The binder covers a long, helical surface on a PE family protein from Actinokineospora iranica. Leucines, valines and a methionine form a nonpolar strip, with a tryptophan near one end, a tyrosine near the other and several arginines along its borders. The binder is a 78-residue miniprotein that lays two helices along this strip.

Target sequence: MGSPEWRHEQADAAGRWRASLGQLRDRADNLDASVVLAAREIDRQPTEKAREHYLDMLVKLTHVADGVRALVDGEMERVGVRLESIRNFDPDASGESASG

Starting binder sequence: MDYQEKLEKLEERMSRREEKEIELLKKIEKMLKSEDPSEGKIRKSDEELQEMVDDPEKDYEELKAILEEAREEDEEAL

This is the structural model for those sequences.
Amino acid sequence: MGSPEWRHEQADAAGRWRASLGQLRDRADNLDASVVLAAREIDRQPTEKAREHYLDMLVKLTHVADGVRALVDGEMERVGVRLESIRNFDPDASGESASG
Amino acid sequence: MDYQEKLEKLEERMSRREEKEIELLKKIEKMLKSEDPSEGKIRKSDEELQEMVDDPEKDYEELKAILEEAREEDEEAL
Repeated sequence: MGSPEWRHEQADAAGRWRASLGQLRDRADNLDASVVLAAREIDRQPTEKAREHYLDMLVKLTHVADGVRALVDGEMERVGVRLESIRNFDPDASGESASG
Repeated sequence: MDYQEKLEKLEERMSRREEKEIELLKKIEKMLKSEDPSEGKIRKSDEELQEMVDDPEKDYEELKAILEEAREEDEEAL
């Protein structure tokens, strides 16, 4: 039942999925890095009213970045478990072994 | 349902907004280094930051929904 071809198709699809997840994680990392730099500059120059507003909003952006990374990391783990299951669970037992 | 395309579209949207976010944060940094920021500039920058927070929060919720729907589809196939 085309198990080597099916396994390659699953691996290719998972590869594209993981690549997109990695890119999303990169977006969160870049946002967080920019926010941290901005927060340090704002804290160093304590203009009263504007500082409070900007710091509050920067904290919200940090929470978004944390959330995105958590979603990506969890999905990366789930995909890894699925790929391992596909590799170990070969319904035809005709994978890359020489038996086939 | 093409969840791979949904992830790619989401990443593109986040990437495009990344440039706007960097530029806005740089404007705020320059304004804070100014010794005489006007109240109008402060209020306008706050409004832009609030819009900037709303859009990423929507992206997070969309990512969450995409991953949940993709997971549900996988479970139905089992």

Each round tests a mutation on the template, the best design so far. All structures and outcomes are computed, and none has been confirmed by experiment.

## Round 1: E12A

The calculation is indifferent to E12A, in the binder's first helix. Neither the glutamate nor the alanine keeps a steady contact with the target, so this charge appears to contribute little to recognition. The starting design remains the template.

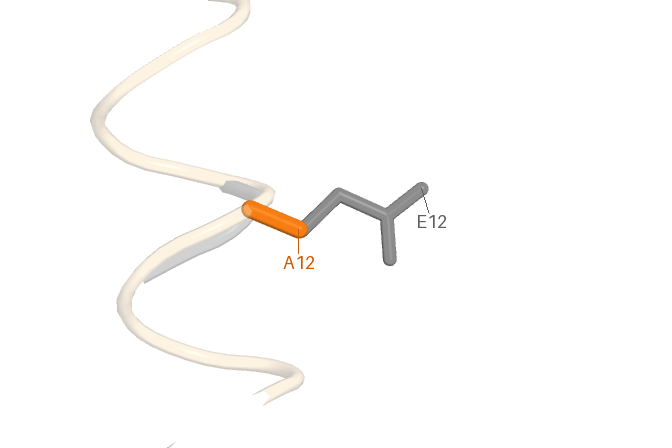
E12A, with the old side chain in gray and the new in orange; target residues, blue in the close-ups, are here too distant to be drawn. Throughout, dashed lines are the polar contacts of just the one model drawn; a bond that most other predictions lack is treated as absent in the text.

## Round 2: P56N

P56N, in the second helix, is favored by the calculation and enters the template. The proline lies against target Leu61 and Val64, while the asparagine meets only Val64. Contacts also shift along the first helix, where binder Leu25 reaches target Val35. Proline lacks the backbone NH used in helical hydrogen bonding, so its removal may let the binder settle better.

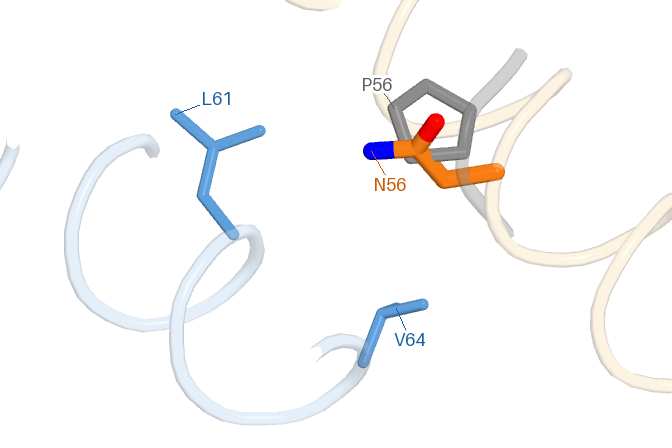
P56N beside target Leu61 and Val64.

## Round 3: I28A

Shortening a first-helix side chain with I28A is neither favored nor disfavored, and the template keeps Ile28. Alanine still touches target Tyr54, as isoleucine does. The extra carbons seem dispensable, perhaps because binder Met31 and Leu32 also cover that ring.

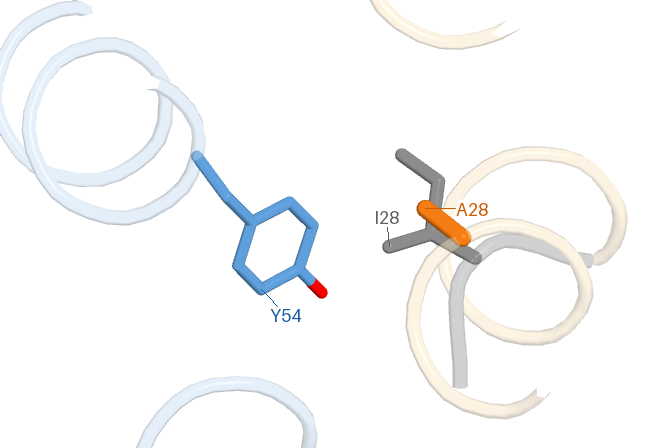
I28A beside target Tyr54.

## Round 4: L67N

The calculation strongly disfavors L67N, in the second helix, and the mutation is dropped. Binder Leu67 fits against target Trp17, Leu71 and Glu75, whereas asparagine retains only Glu75. The likely cost is the loss of nonpolar packing, for which a polar amide of similar size is a poor substitute.

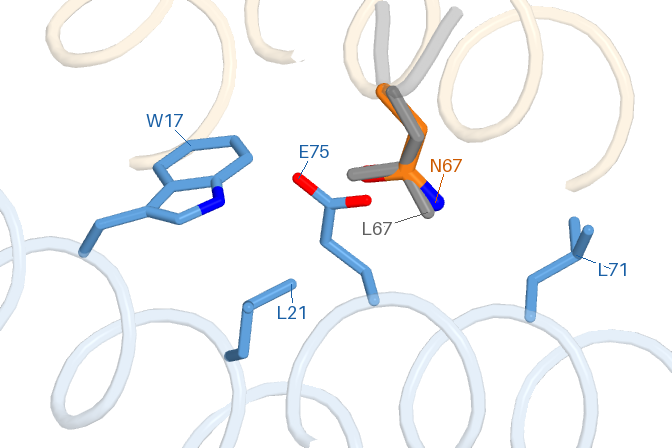
L67N among target Trp17, Leu21, Leu71 and Glu75.

## Round 5: I66S

I66S, one position earlier, is strongly disfavored and is not kept. The isoleucine only grazes target Trp17, and serine makes no lasting target contact. So small a direct loss hardly explains the result. Binder Gln4 also loses its hydrogen bonds to the backbone of target Arg16 and Trp17, suggesting that Ile66 helps hold the binder's helices in position.

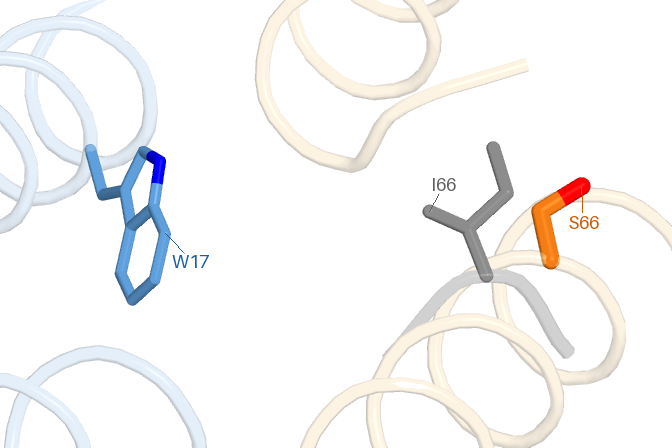
I66S near target Trp17.

## Round 6: R71Y

R71Y, late in the second helix, is favored by the calculation and carried forward. Old and new side chains both rest against target Arg78. Tyrosine plausibly suits this neighbor because it offers an aromatic surface without a repelling positive charge. Elsewhere, binder Leu7 and Leu10 pick up contact with target Leu24, and binder Glu11 forms a salt bridge with target Arg27.

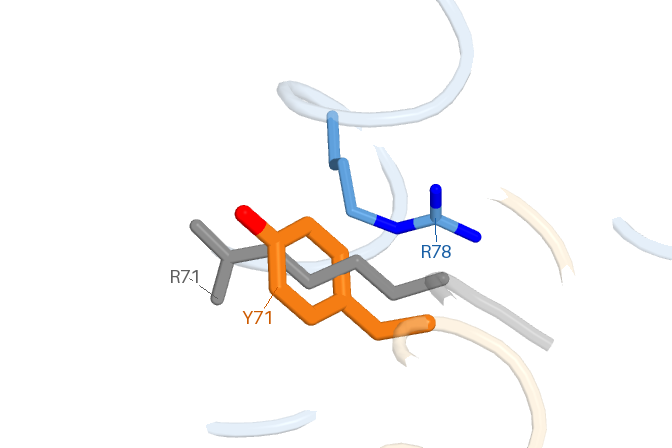
R71Y beside target Arg78.

## Round 7: E11L

E11L, in the first helix, makes essentially no difference to the calculation, so Glu11 stays. Leucine preserves the packing against target Gln23 and Leu24 but gives up the salt bridge to target Arg27. That bridge may be worth little, or new contacts, such as binder Ile22 with target Ser34, may offset its loss.

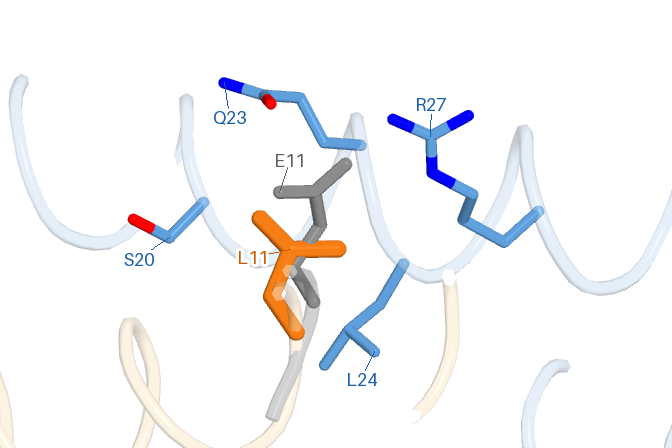
E11L with target Ser20, Gln23, Leu24 and Arg27.

## Round 8: S45E

Early in the second helix, S45E is disfavored and set aside. Serine brushes target Tyr54, while glutamate finds no steady partner, and binder Leu49 loses its own contact with that tyrosine. A longer, charged side chain may disturb the packing around the ring.

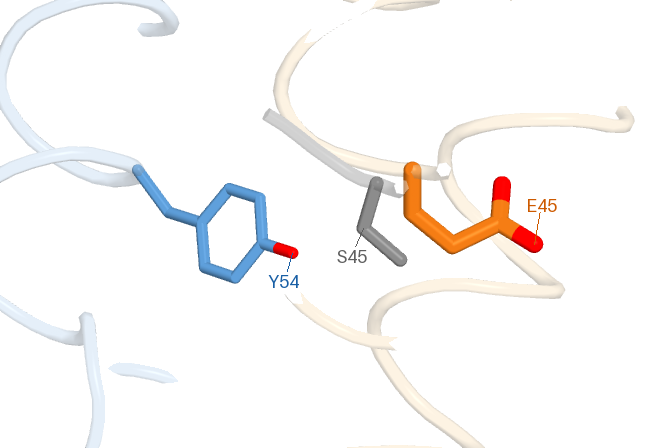
S45E near target Tyr54.

## Round 9: Y3P

The calculation favors Y3P, at the start of the first helix, and the template adopts it. Proline touches target Trp17 just as tyrosine does, and binder Gln4 loses a hydrogen bond to the backbone of target Arg16, so the contacts do not explain the gain. Proline is generally well tolerated in a helix's first turn, and its compact ring may fit more easily beside the tryptophan.

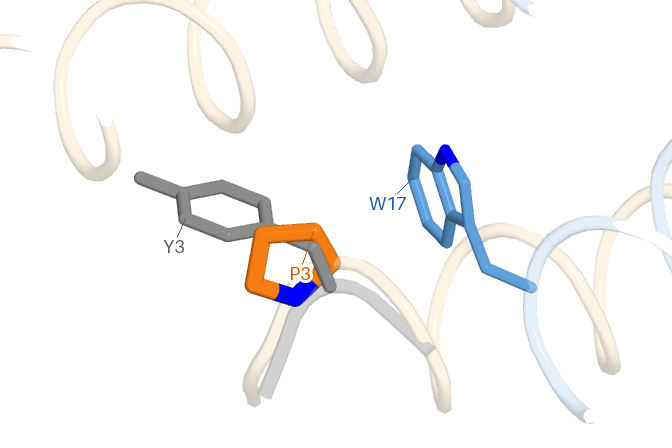
Y3P beside target Trp17.

## Round 10: N56A

N56A is neutral in the calculation, and Asn56 is retained. In the current template the asparagine touches target Leu61 and Val64, while alanine reaches only Val64. Since either residue serves, the gain in round 2 probably comes from removing proline rather than from any property of the amide.

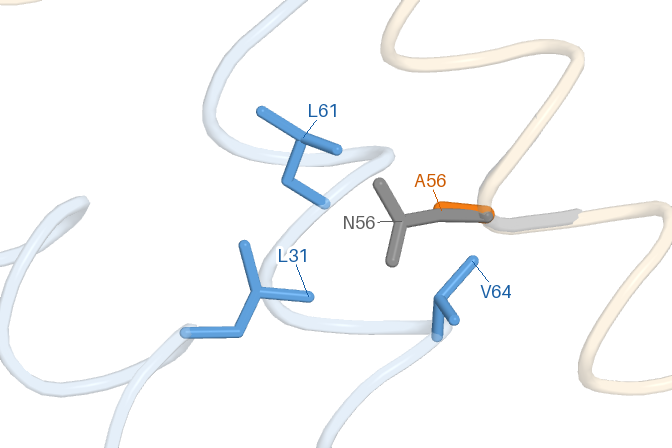
N56A with target Leu31, Leu61 and Val64.

## Round 11: D74W

D74W, near the binder's C terminus, is strongly disfavored by the calculation and discarded. Aspartate forms salt bridges with target Arg78 and Arg82. Tryptophan still lies against Arg82 but cannot pair with its charge, and a large ring appears to be little compensation on this basic patch.

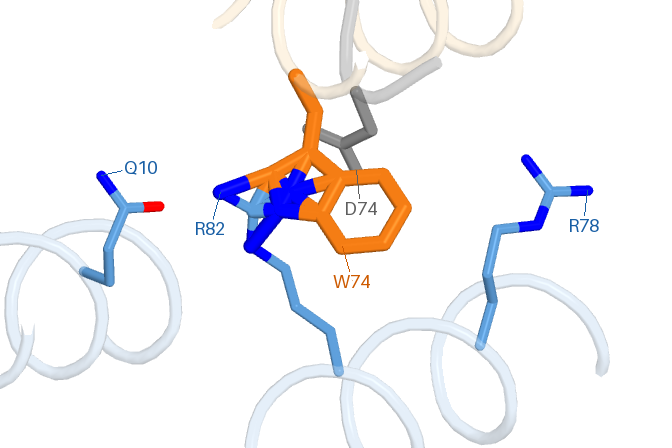
D74W with target Gln10, Arg78 and Arg82.

## Round 12: E18A

The calculation disfavors E18A, midway along the first helix, leaving the template unchanged. Binder Glu18 lies along target Arg27 and Asn30, making a salt bridge to the former and a hydrogen bond to the latter. Alanine scarcely reaches Arg27. The missing polar interactions are the likely cause, although binder Leu7 and Leu10 also slip away from target Leu24.

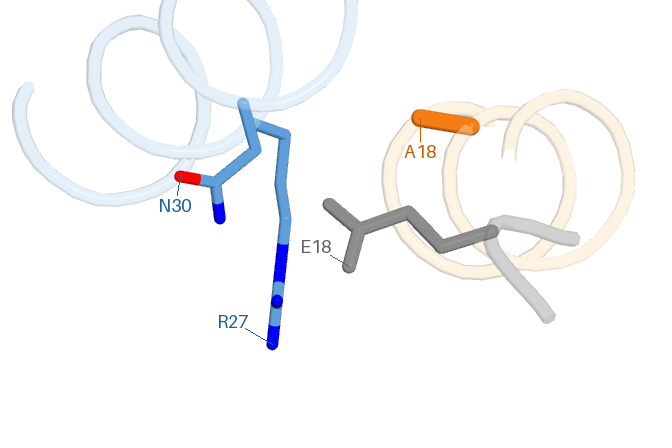
E18A beside target Arg27 and Asn30.

## Round 13: K64N

K64N, in the second helix, is disfavored and goes no further. Asparagine actually makes fuller contact with target Leu71 than lysine does, but binder Glu11 and Met14 lose interactions with target Arg27. One possible reading is that asparagine, a poor helix former, shifts the binder while placing a polar group against a nonpolar one.

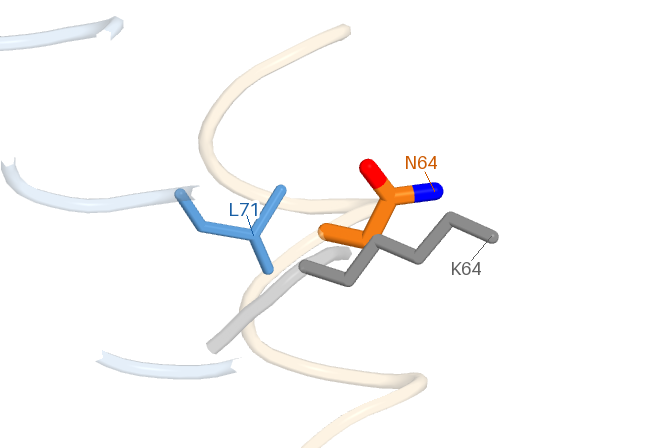
K64N beside target Leu71.

## Round 14: V53E

Introducing a charge into the second helix with V53E is disfavored by the calculation, and Val53 stays. Valine nestles among target Met57, Lys60 and Leu61. Glutamate touches only Lys60, with no salt bridge despite the opposite charges. The site seems to reward nonpolar packing more than an acid near the lysine.

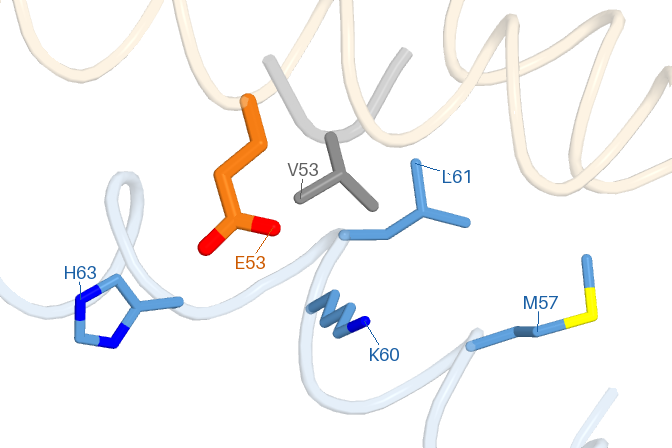
V53E among target Met57, Lys60, Leu61 and His63.

## Round 15: P3W

P3W is strongly disfavored, so the template keeps its proline. Binder Pro3 sits against target Trp17, but the variant cannot be placed reliably on the target, leaving its contacts unknown. With proline ahead of tyrosine and far ahead of tryptophan, a reasonable inference is that this position accommodates bulk poorly.

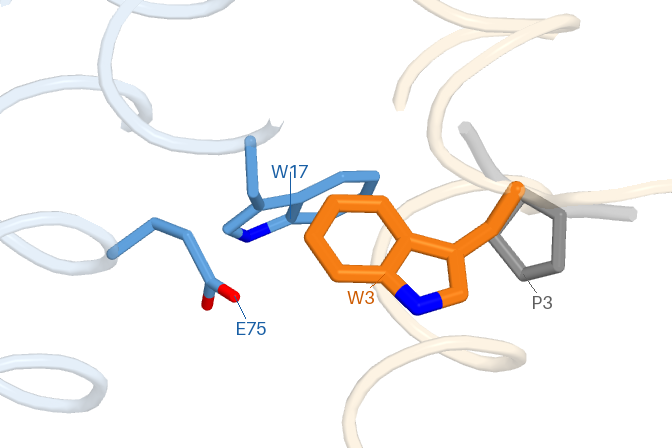
P3W laid onto the template's pose, with target Trp17 and Glu75.

## Round 16: D74Y

The calculation strongly disfavors D74Y, and Asp74 remains. Like tryptophan, tyrosine keeps contact with target Arg82 while forfeiting the salt bridges to that residue and Arg78. The agreement between these aromatic replacements points to a need for negative charge, though their added size may also count against them.

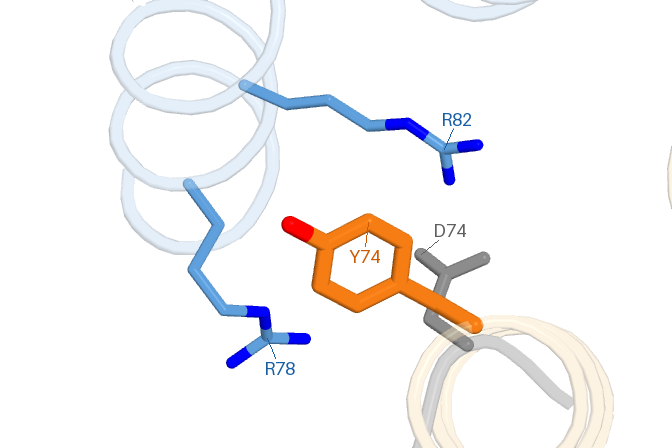
D74Y beside target Arg78 and Arg82.

## Round 17: A70F

Enlarging a second-helix side chain with A70F is strongly disfavored, and the mutation is not adopted. Alanine and phenylalanine both touch target Trp17, and no other contact changes to account for the penalty. Crowding is a plausible cause, since a methyl group already reaches the tryptophan.

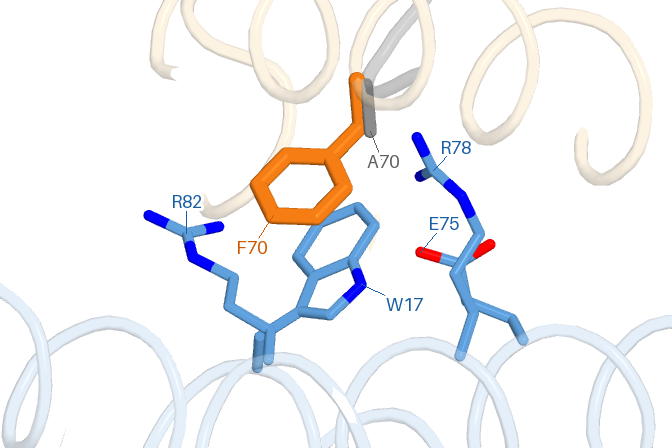
A70F with target Trp17, Glu75, Arg78 and Arg82.

## Round 18: L63Q

L63Q, in the second helix, is strongly disfavored by the calculation and left out. Binder Leu63 lies against target Val68 and Leu71, whereas the glutamine variant yields no dependable model of the complex. As at position 67, an amide probably cannot replace a leucine on the nonpolar strip.

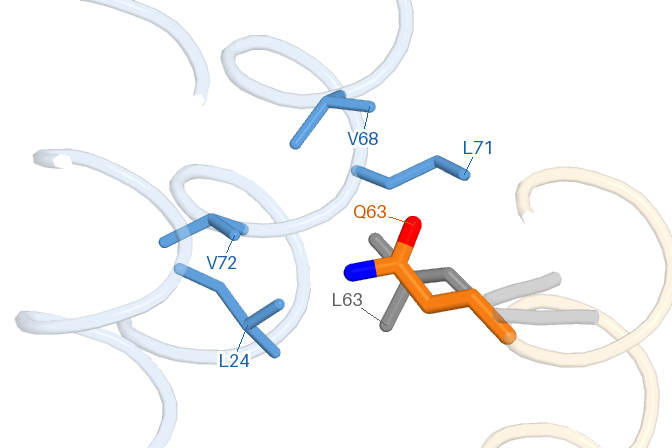
L63Q laid onto the template's pose, with target Leu24, Val68, Leu71 and Val72.

## The design and its target

The best design combines Y3P+P56N+R71Y. The calculation strongly favors it over the starting binder, and its interface is predicted with confidence.

Final binder sequence: MDPQEKLEKLEERMSRREEKEIELLKKIEKMLKSEDPSEGKIRKSDEELQEMVDDNEKDYEELKAILEEAYEEDEEAL

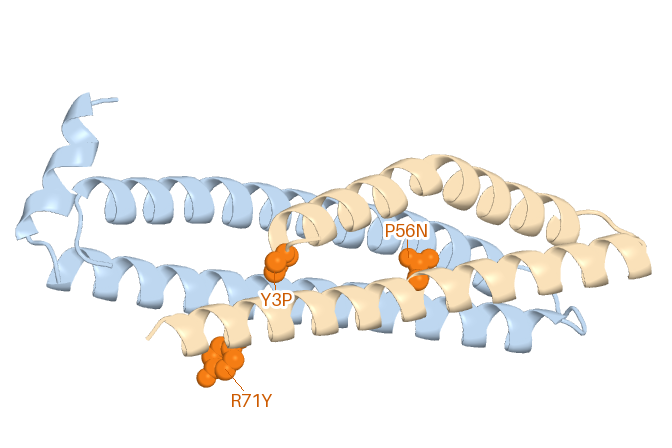
The whole final complex, with the target in pale blue, the binder in pale orange and the side chains changed by Y3P+P56N+R71Y as orange spheres.

The predictions favor a binder whose second helix presents aliphatic side chains to the target's nonpolar strip: Val53 against target Met57 and Leu61, Leu63 against target Val68 and Leu71, and Leu67 against target Trp17 and Leu71. Binder Ile66 appears to support this arrangement despite little direct contact. Around target Trp17, compact residues are preferred at binder positions 3 and 70.

Along the borders, the predictions favor acids at particular sites, with binder Glu18 facing target Arg27 and Asn30, and binder Asp74 facing target Arg78 and Arg82. At binder position 71, tyrosine is preferred to arginine. Binder positions 11, 12 and 28 tolerate the substitutions tried, and position 56 accepts asparagine or alanine in place of proline.

The changes to avoid in the binder, by these predictions, are polar residues at 53, 63, 66 and 67, large rings at 3 and 70, and loss of the acids at 18 and 74, along with glutamate at 45 and asparagine at 64.